Student: The target is adenosine-3'(2'),5'-bisphosphate nucleotidase from Gammaproteobacteria.

Target sequence: MPVLGVVYAPVQNILYSAANKQAWKETCGQRLPIKVSRAEPPVIVISRSHQDDELKEYLSQLGEHQTVAVGSSLKFCLVAEGKAQLYPRFGPTHTWDTAAGHAIAIAAGAHVTDWKGVTLDYSPRESLINPGFRVSIF

Starting minibinder sequence: MSRPRPDAITDVGLFGDGRLIVKYSEDDDTRASEQSYDYVDPDDVIAFAKEQFAETYRELNRRRARRR

The predicted pose of the binder on its target:
Amino acid sequence: MPVLGVVYAPVQNILYSAANKQAWKETCGQRLPIKVSRAEPPVIVISRSHQDDELKEYLSQLGEHQTVAVGSSLKFCLVAEGKAQLYPRFGPTHTWDTAAGHAIAIAAGAHVTDWKGVTLDYSPRESLINPGFRVSIF
Amino acid sequence: MSRPRPDAITDVGLFGDGRLIVKYSEDDDTRASEQSYDYVDPDDVIAFAKEQFAETYRELNRRRARRR
Repeated sequence: MPVLGVVYAPVQNILYSAANKQAWKETCGQRLPIKVSRAEPPVIVISRSHQDDELKEYLSQLGEHQTVAVGSSLKFCLVAEGKAQLYPRFGPTHTWDTAAGHAIAIAAGAHVTDWKGVTLDYSPRESLINPGFRVSIF
Repeated sequence: MSRPRPDAITDVGLFGDGRLIVKYSEDDDTRASEQSYDYVDPDDVIAFAKEQFAETYRELNRRRARRR
């Protein structure tokens, strides 16, 4: 289980962090707590570089929503700060793509589960590839 | 020079079993390391990550200041 995470977006100069069940966003020398938030319609954050047929089918079955496309583990951070409510991921990721964002998301009140509803597992193992997953406030 | 390769750290994660995982890039070029420790103080991890991110930020700003 990830217990601490730090994510830095160098172009935007934004730092996200989580420890002790609290999530933070730091910008311009200011550190502010963050938490999930509801929105109507919900905002779905998706990979900028990965848009497969499975994702398109999934989105087509949702009710009214907006989408934003973002690269990297920032997708976890957008859910954590309440700018998005769902991040669906069908394509492969590695543990290093998700561990820090996972910690930040759960500290902010989100859930990080595979498509069977099981929390992503990081126990030592041979393959470091994750199953598909969702980050959600629901 | 277009982009010297800094060892920029973008993601740092700590697991409950003391494993520290570090990712050094965003979307274009992924490098990662995982190191196991018997004990890791969370405050030391946060300080380490902030130190690394601060140096990366200072280096980027120095390079931007020298651009034409």

Tutor: All structures and binding outcomes here are computed predictions, with no experiment behind them.

Student: Which binds more tightly, the starting design or a variant with V to F at position 12 and I to V at position 46?

Tutor: The starting design is predicted to, so it remains the parent. In the binder's first strand, F12 keeps the backbone hydrogen bond to target V6 and adds packing there. In the helix, the smaller V46 still meets target L4. These contacts don't explain the decline.

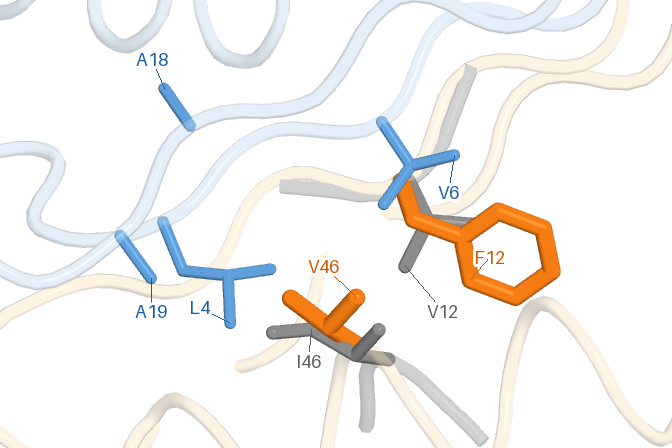
V to F at position 12 and I to V at position 46, with old side chains gray, new ones orange, and target L4, V6, A18 and A19 blue. The close-ups each come from a single predicted structure, whose polar contacts are dashed; some don't hold up in repeat predictions, and the text doesn't count them.

Student: Is R to F at position 19 a gain-of-binding mutation?

Tutor: No, predicted binding falls sharply. Binder R19, in the second strand, hydrogen-bonds to the backbone of target Y122 and rests against P124. A phenyl ring cannot donate that bond, which may matter, but the variant has no reliable pose to inspect.

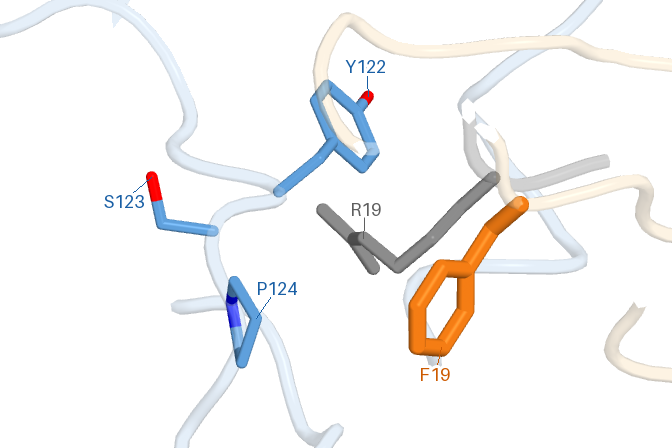
R to F at position 19, near target Y122, S123 and P124.

Student: How does D to G at position 11, with A to N at position 49, compare with the parent?

Tutor: It is expected to do far worse. The parent's D11 hydrogen-bonds to target S73 and touches A100, while its helical A49 sits against target V6. Glycine removes a side chain and may loosen the strand; asparagine brings a polar group to a nonpolar contact. Either could hurt, and the variant cannot be placed with confidence.

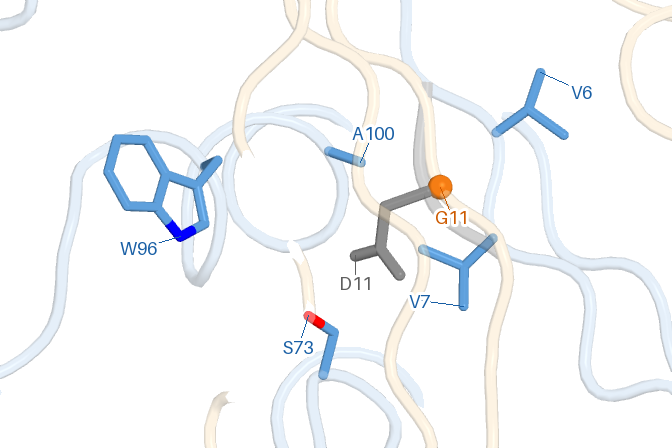
D to G at position 11, near target S73, W96 and A100.

Student: Is P to L at position 42, with Y to S at position 57, affinity-enhancing, affinity-reducing or neutral?

Tutor: Affinity-enhancing in the model, and it becomes the parent. Proline only grazes target L4, whereas leucine reaches from the helix to target L4, S17, A19 and W24. Binder D43 also gains a salt bridge to target R31. Serine gives up tyrosine's hydrogen bond and packing with target N13, so leucine's nonpolar packing is a plausible cause, though neither mutation is tested alone.

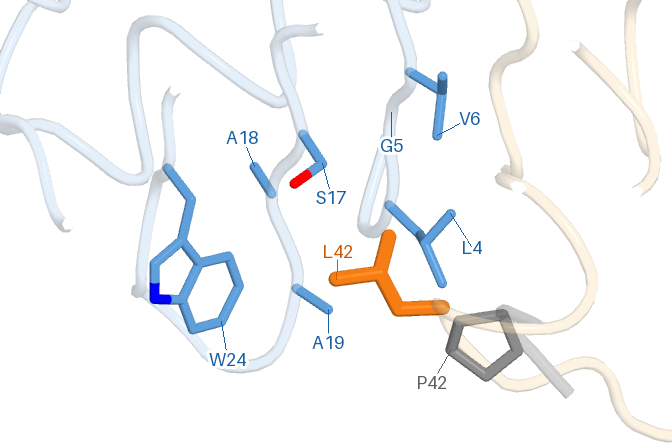
P to L at position 42, with the old binder overlaid on the new pose, near target L4, S17, A19 and W24.

Student: With V to Y at position 12 and D to W at position 43, is the complex more or less stable?

Tutor: Much less stable, by prediction, with no dependable pose. Tryptophan cannot keep the salt bridge to target R31, and tyrosine might crowd the strand pairing at target V6. Their effects cannot be separated.

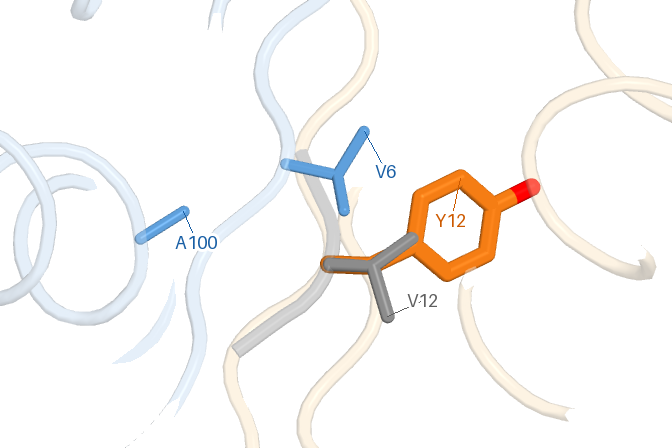
V to Y at position 12, near target V6 and A100.

Student: Does I to H at position 46 raise binding?

Tutor: No, it lowers predicted binding. Isoleucine lies against target V6, L15 and S17. Histidine hydrogen-bonds to S17 but leaves the other two, and the binder's salt bridge to target R31 disappears. The new polar bond apparently fails to repay those losses.

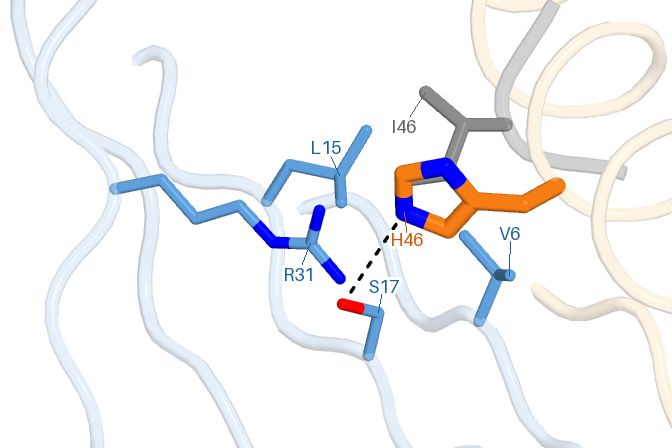
I to H at position 46, near target V6, L15, S17 and R31.

Student: Which binds more tightly, the parent or a variant with D to I at position 11 and L to F at position 14?

Tutor: The parent, by a wide predicted margin. Binder I11 makes a backbone bond to target V6 but loses the bond to S73. Binder F14 moves to target M1, P2 and Y122, abandoning the backbone pairing with V3 and L4. Together they seem to disturb how the first strand docks.

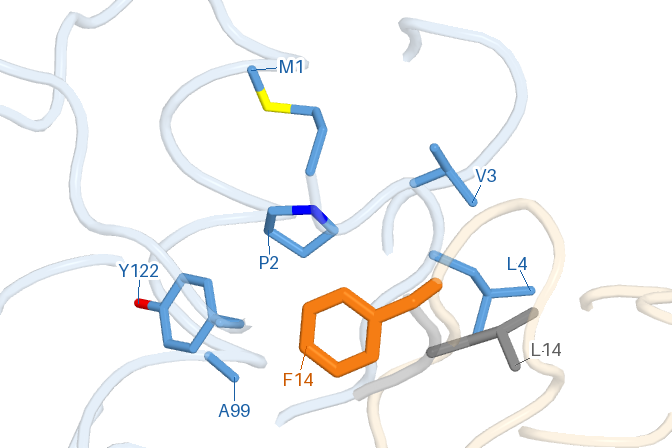
L to F at position 14, near target M1, P2, V3, L4 and Y122.

Student: Does L to V at position 14 count as a gain of binding?

Tutor: Yes, a predicted gain, and it is carried forward. Valine keeps the backbone bonds to target V3 and L4, while its packing narrows to L4. Other contacts shift both ways: binder A49 regains target V6, and binder K50 loses its salt bridge to target E26. Valine's preference for strands may steady the pairing.

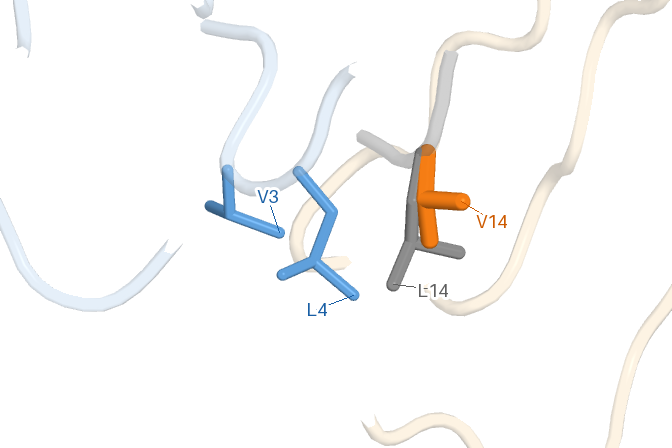
L to V at position 14, near target V3 and L4.

Student: How do L to F at position 42 and K to R at position 50 affect the binder?

Tutor: The variant is predicted to fall far below the parent. Along the helix, F42 adds target W24, and R50 keeps target Y8 while adding L15 and a salt bridge to E26. Binder I46, however, loses target V6. Larger side chains might displace the helix, but the contacts don't account well for so large a drop.

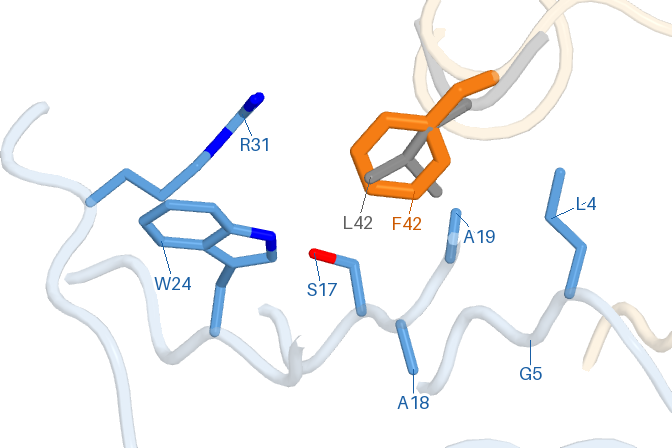
L to F at position 42, near target L4, S17, A18, A19 and W24.

Student: How would you classify A to W at position 32?

Tutor: As affinity-enhancing in the prediction, so it joins the parent. Alanine in the third strand touches only target W96. Tryptophan keeps that contact and extends to target L128, probably burying more nonpolar surface.

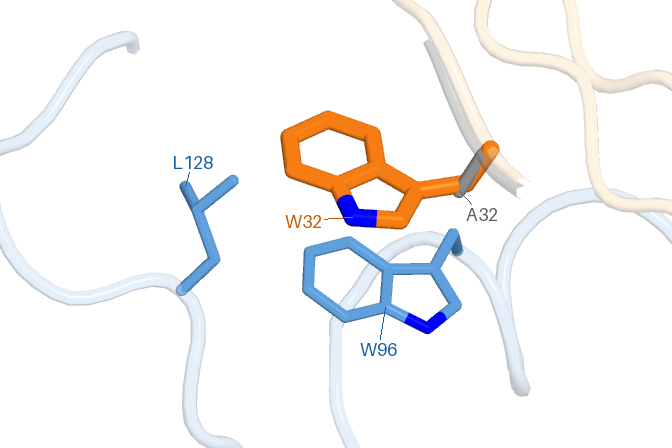
A to W at position 32, near target W96 and L128.

Student: Would D to L at position 41 make the complex more or less stable?

Tutor: Less stable, as modelled. Either residue in this binder loop only brushes target L4, so the contacts offer no clear reason. Aspartate just before a helix can cap it, a role leucine would lose.

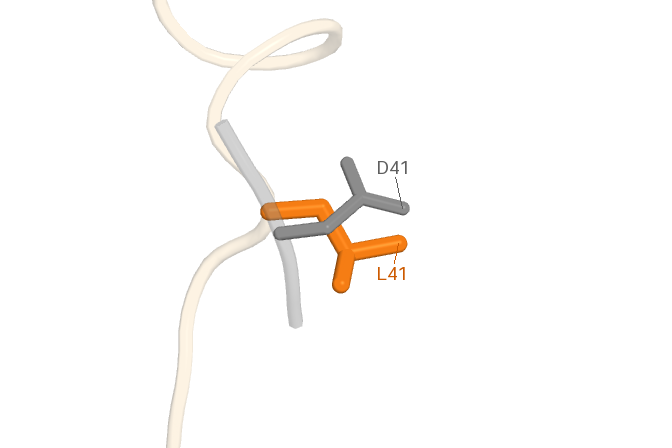
D to L at position 41, with no target residue close enough to be drawn.

Student: Does I to Q at position 9 improve binding?

Tutor: No, predicted binding is flat, and the parent keeps isoleucine. From the first strand, it contacts target V7, A9, S72 and L74. Glutamine retains A9 and hydrogen-bonds to target S72 and S73, apparently an even trade of packing for polar bonds.

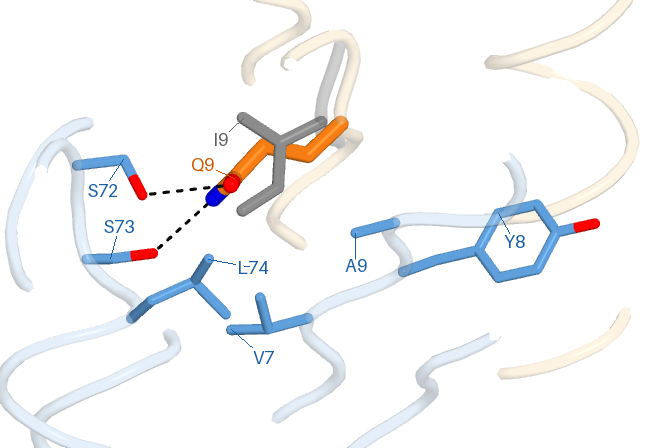
I to Q at position 9, near target V7, A9, S72, S73 and L74.

Student: Which holds the target more tightly, the parent or F to Y at position 15?

Tutor: Neither; their predictions look equivalent, and phenylalanine stays. Both rings lie against target P2, A99 and Y122 from the end of the first strand, so the hydroxyl seems to add little.

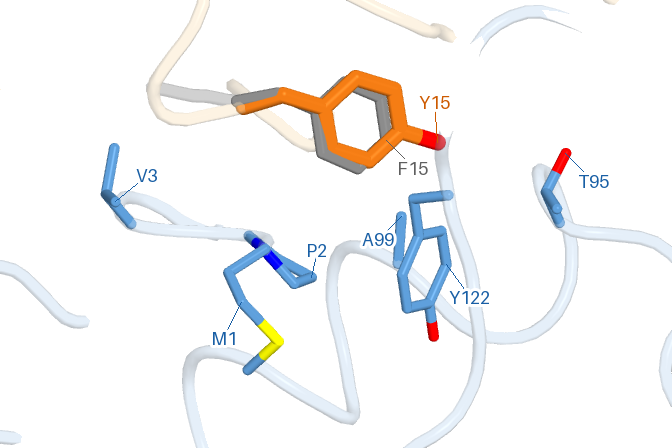
F to Y at position 15, near target P2, A99 and Y122.

Student: Is R to Q at position 19 a gain-of-binding variant?

Tutor: No, it suffers a large predicted loss. Glutamine keeps neither the bond to target Y122's backbone nor the contact with P124. Since phenylalanine also fares badly here, the site probably needs arginine's combination of reach and hydrogen-bond donors.

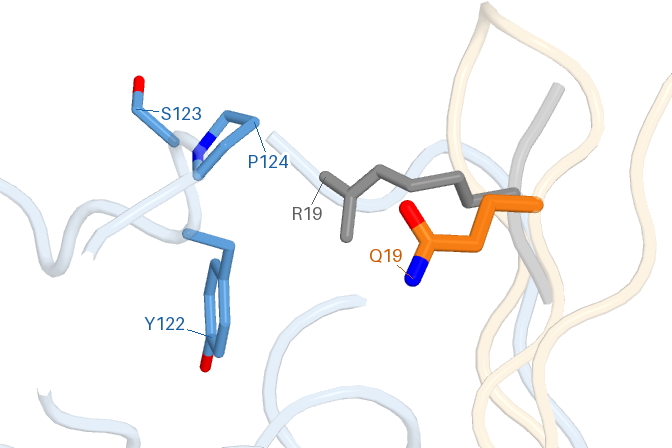
R to Q at position 19, near target Y122, S123 and P124.

Student: How does G to D at position 13 measure up?

Tutor: It is expected to underperform the parent. This first-strand glycine lies just within reach of target L4, A99 and A100. Aspartate presses against target P2, A99 and A100, and binder I21 loses target T95. Placing a charge among nonpolar residues is probably costly.

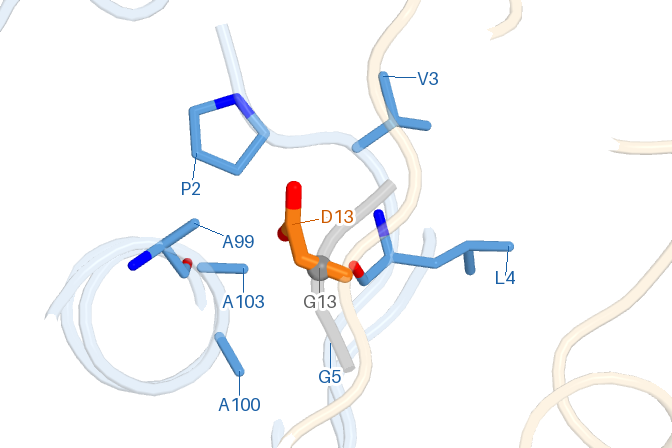
G to D at position 13, near target P2, L4, A99 and A100.

Student: Does I to L at position 21, with S to R at position 25, enhance affinity, reduce it or leave it alone?

Tutor: It enhances predicted affinity, and both second-strand mutations are kept. Leucine holds target T95 but lets go of W96, while arginine skims target S72 where serine has no lasting contact. Binder P6 gains target V11, and binder F15 gains target M1. The cause is unclear, and neither mutation can claim it alone.

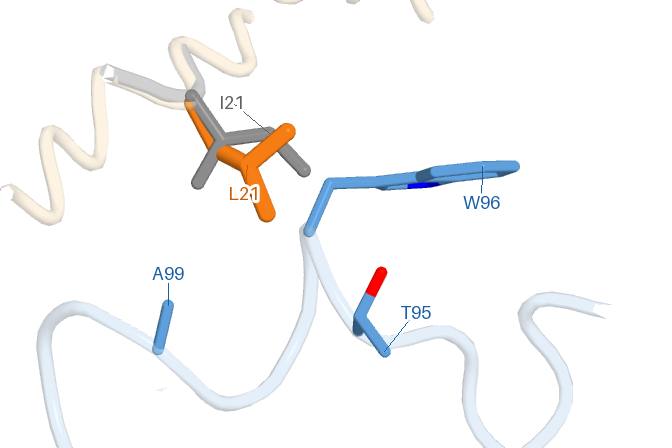
I to L at position 21, near target T95, W96 and A99.

Student: In this parent, would I to Q at position 9 make the complex more or less stable?

Tutor: About equally stable by prediction, so isoleucine stays. Glutamine again bonds to target S72 and S73, now keeping V7 instead of A9. This partly polar site seems to accept either chemistry.

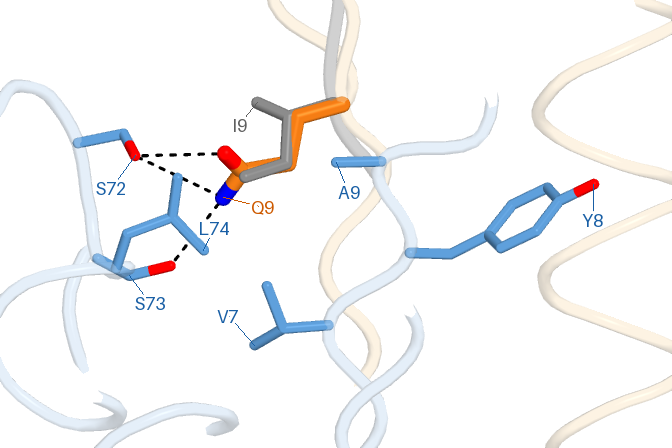
I to Q at position 9, near target V7, A9, S72, S73 and L74.

Student: Does T to I at position 10 raise binding?

Tutor: No, computed binding drops steeply. Isoleucine keeps the strand's backbone bond to target Y8 and adds packing against Y8 and P10. But the binder's preceding loop loses its hold: P4 and P6 leave target V11, and P6 loses its bond to target Q12. That may outweigh the local gain.

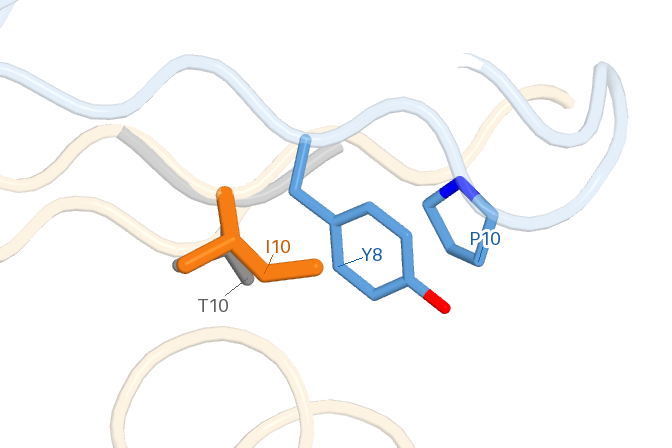
T to I at position 10, near target Y8 and P10.

Student: Which binds more tightly, the parent or a variant with P to A at position 6 and W to P at position 32?

Tutor: The parent is predicted to bind far more tightly. Binder A6 keeps the backbone bond to target Q12 but loses V11, and binder P32 keeps target W96 but loses L128. Both shed nonpolar contact, and proline may also distort the third strand, so either could be responsible.

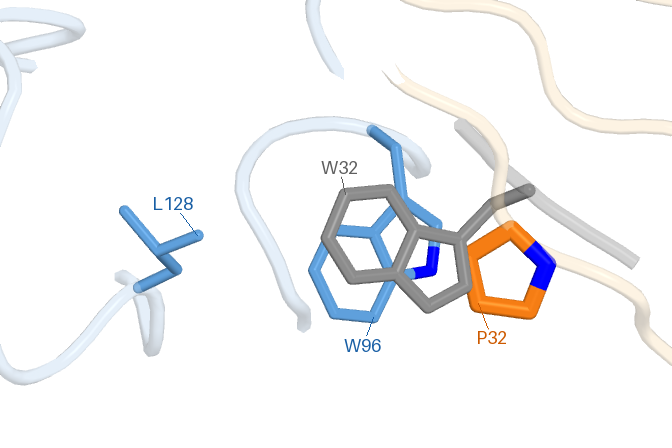
W to P at position 32, near target W96 and L128.

Student: Which design is best overall?

Tutor: The current parent, which carries V14, L21, R25, W32, L42 and S57. Its interface is confidently modelled, and its predicted binding is far better than the starting design's.

Final sequence: MSRPRPDAITDVGVFGDGRLLVKYREDDDTRWSEQSYDYVDLDDVIAFAKEQFAETSRELNRRRARRR

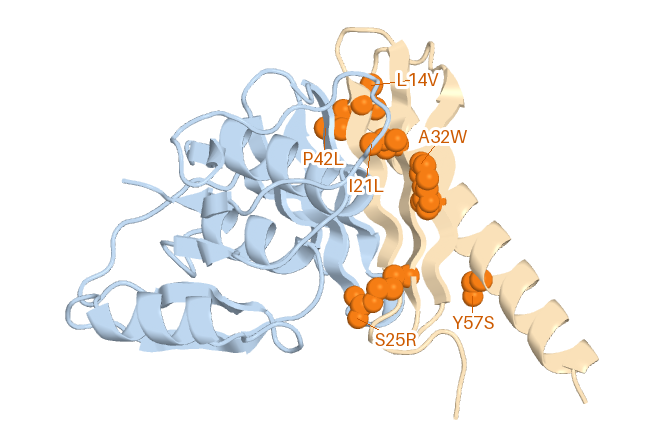
The final complex, with the target pale blue, the binder pale orange and side chains that differ from the start as orange spheres.

Student: What does this target want from a binder?

Tutor: The predictions favor a strand whose positions 10, 12 and 14 pair with the backbone of target Y8, V6, L4 and V3. That binder strand does best with threonine at 10, glycine at 13 and valine at 12 and 14, alongside D11 bonding to target S73. Position 9 accepts isoleucine or glutamine, and 15 phenylalanine or tyrosine.

Around the strand, they favor arginine at 19 to reach target Y122, tryptophan at 32 against target W96 and L128, and aliphatic side chains at 42 and 46 over target L4, V6, L15 and W24. The binder's loop contacts with target V11 and Q12 also look worth preserving.

They argue against replacing binder R19, putting aspartate at 13, histidine at 46 or leucine at 41, and, less certainly because the mutations come in pairs, aromatic rings at 12, 14 or 42. Judge each added contact by what the rest of the interface gives up.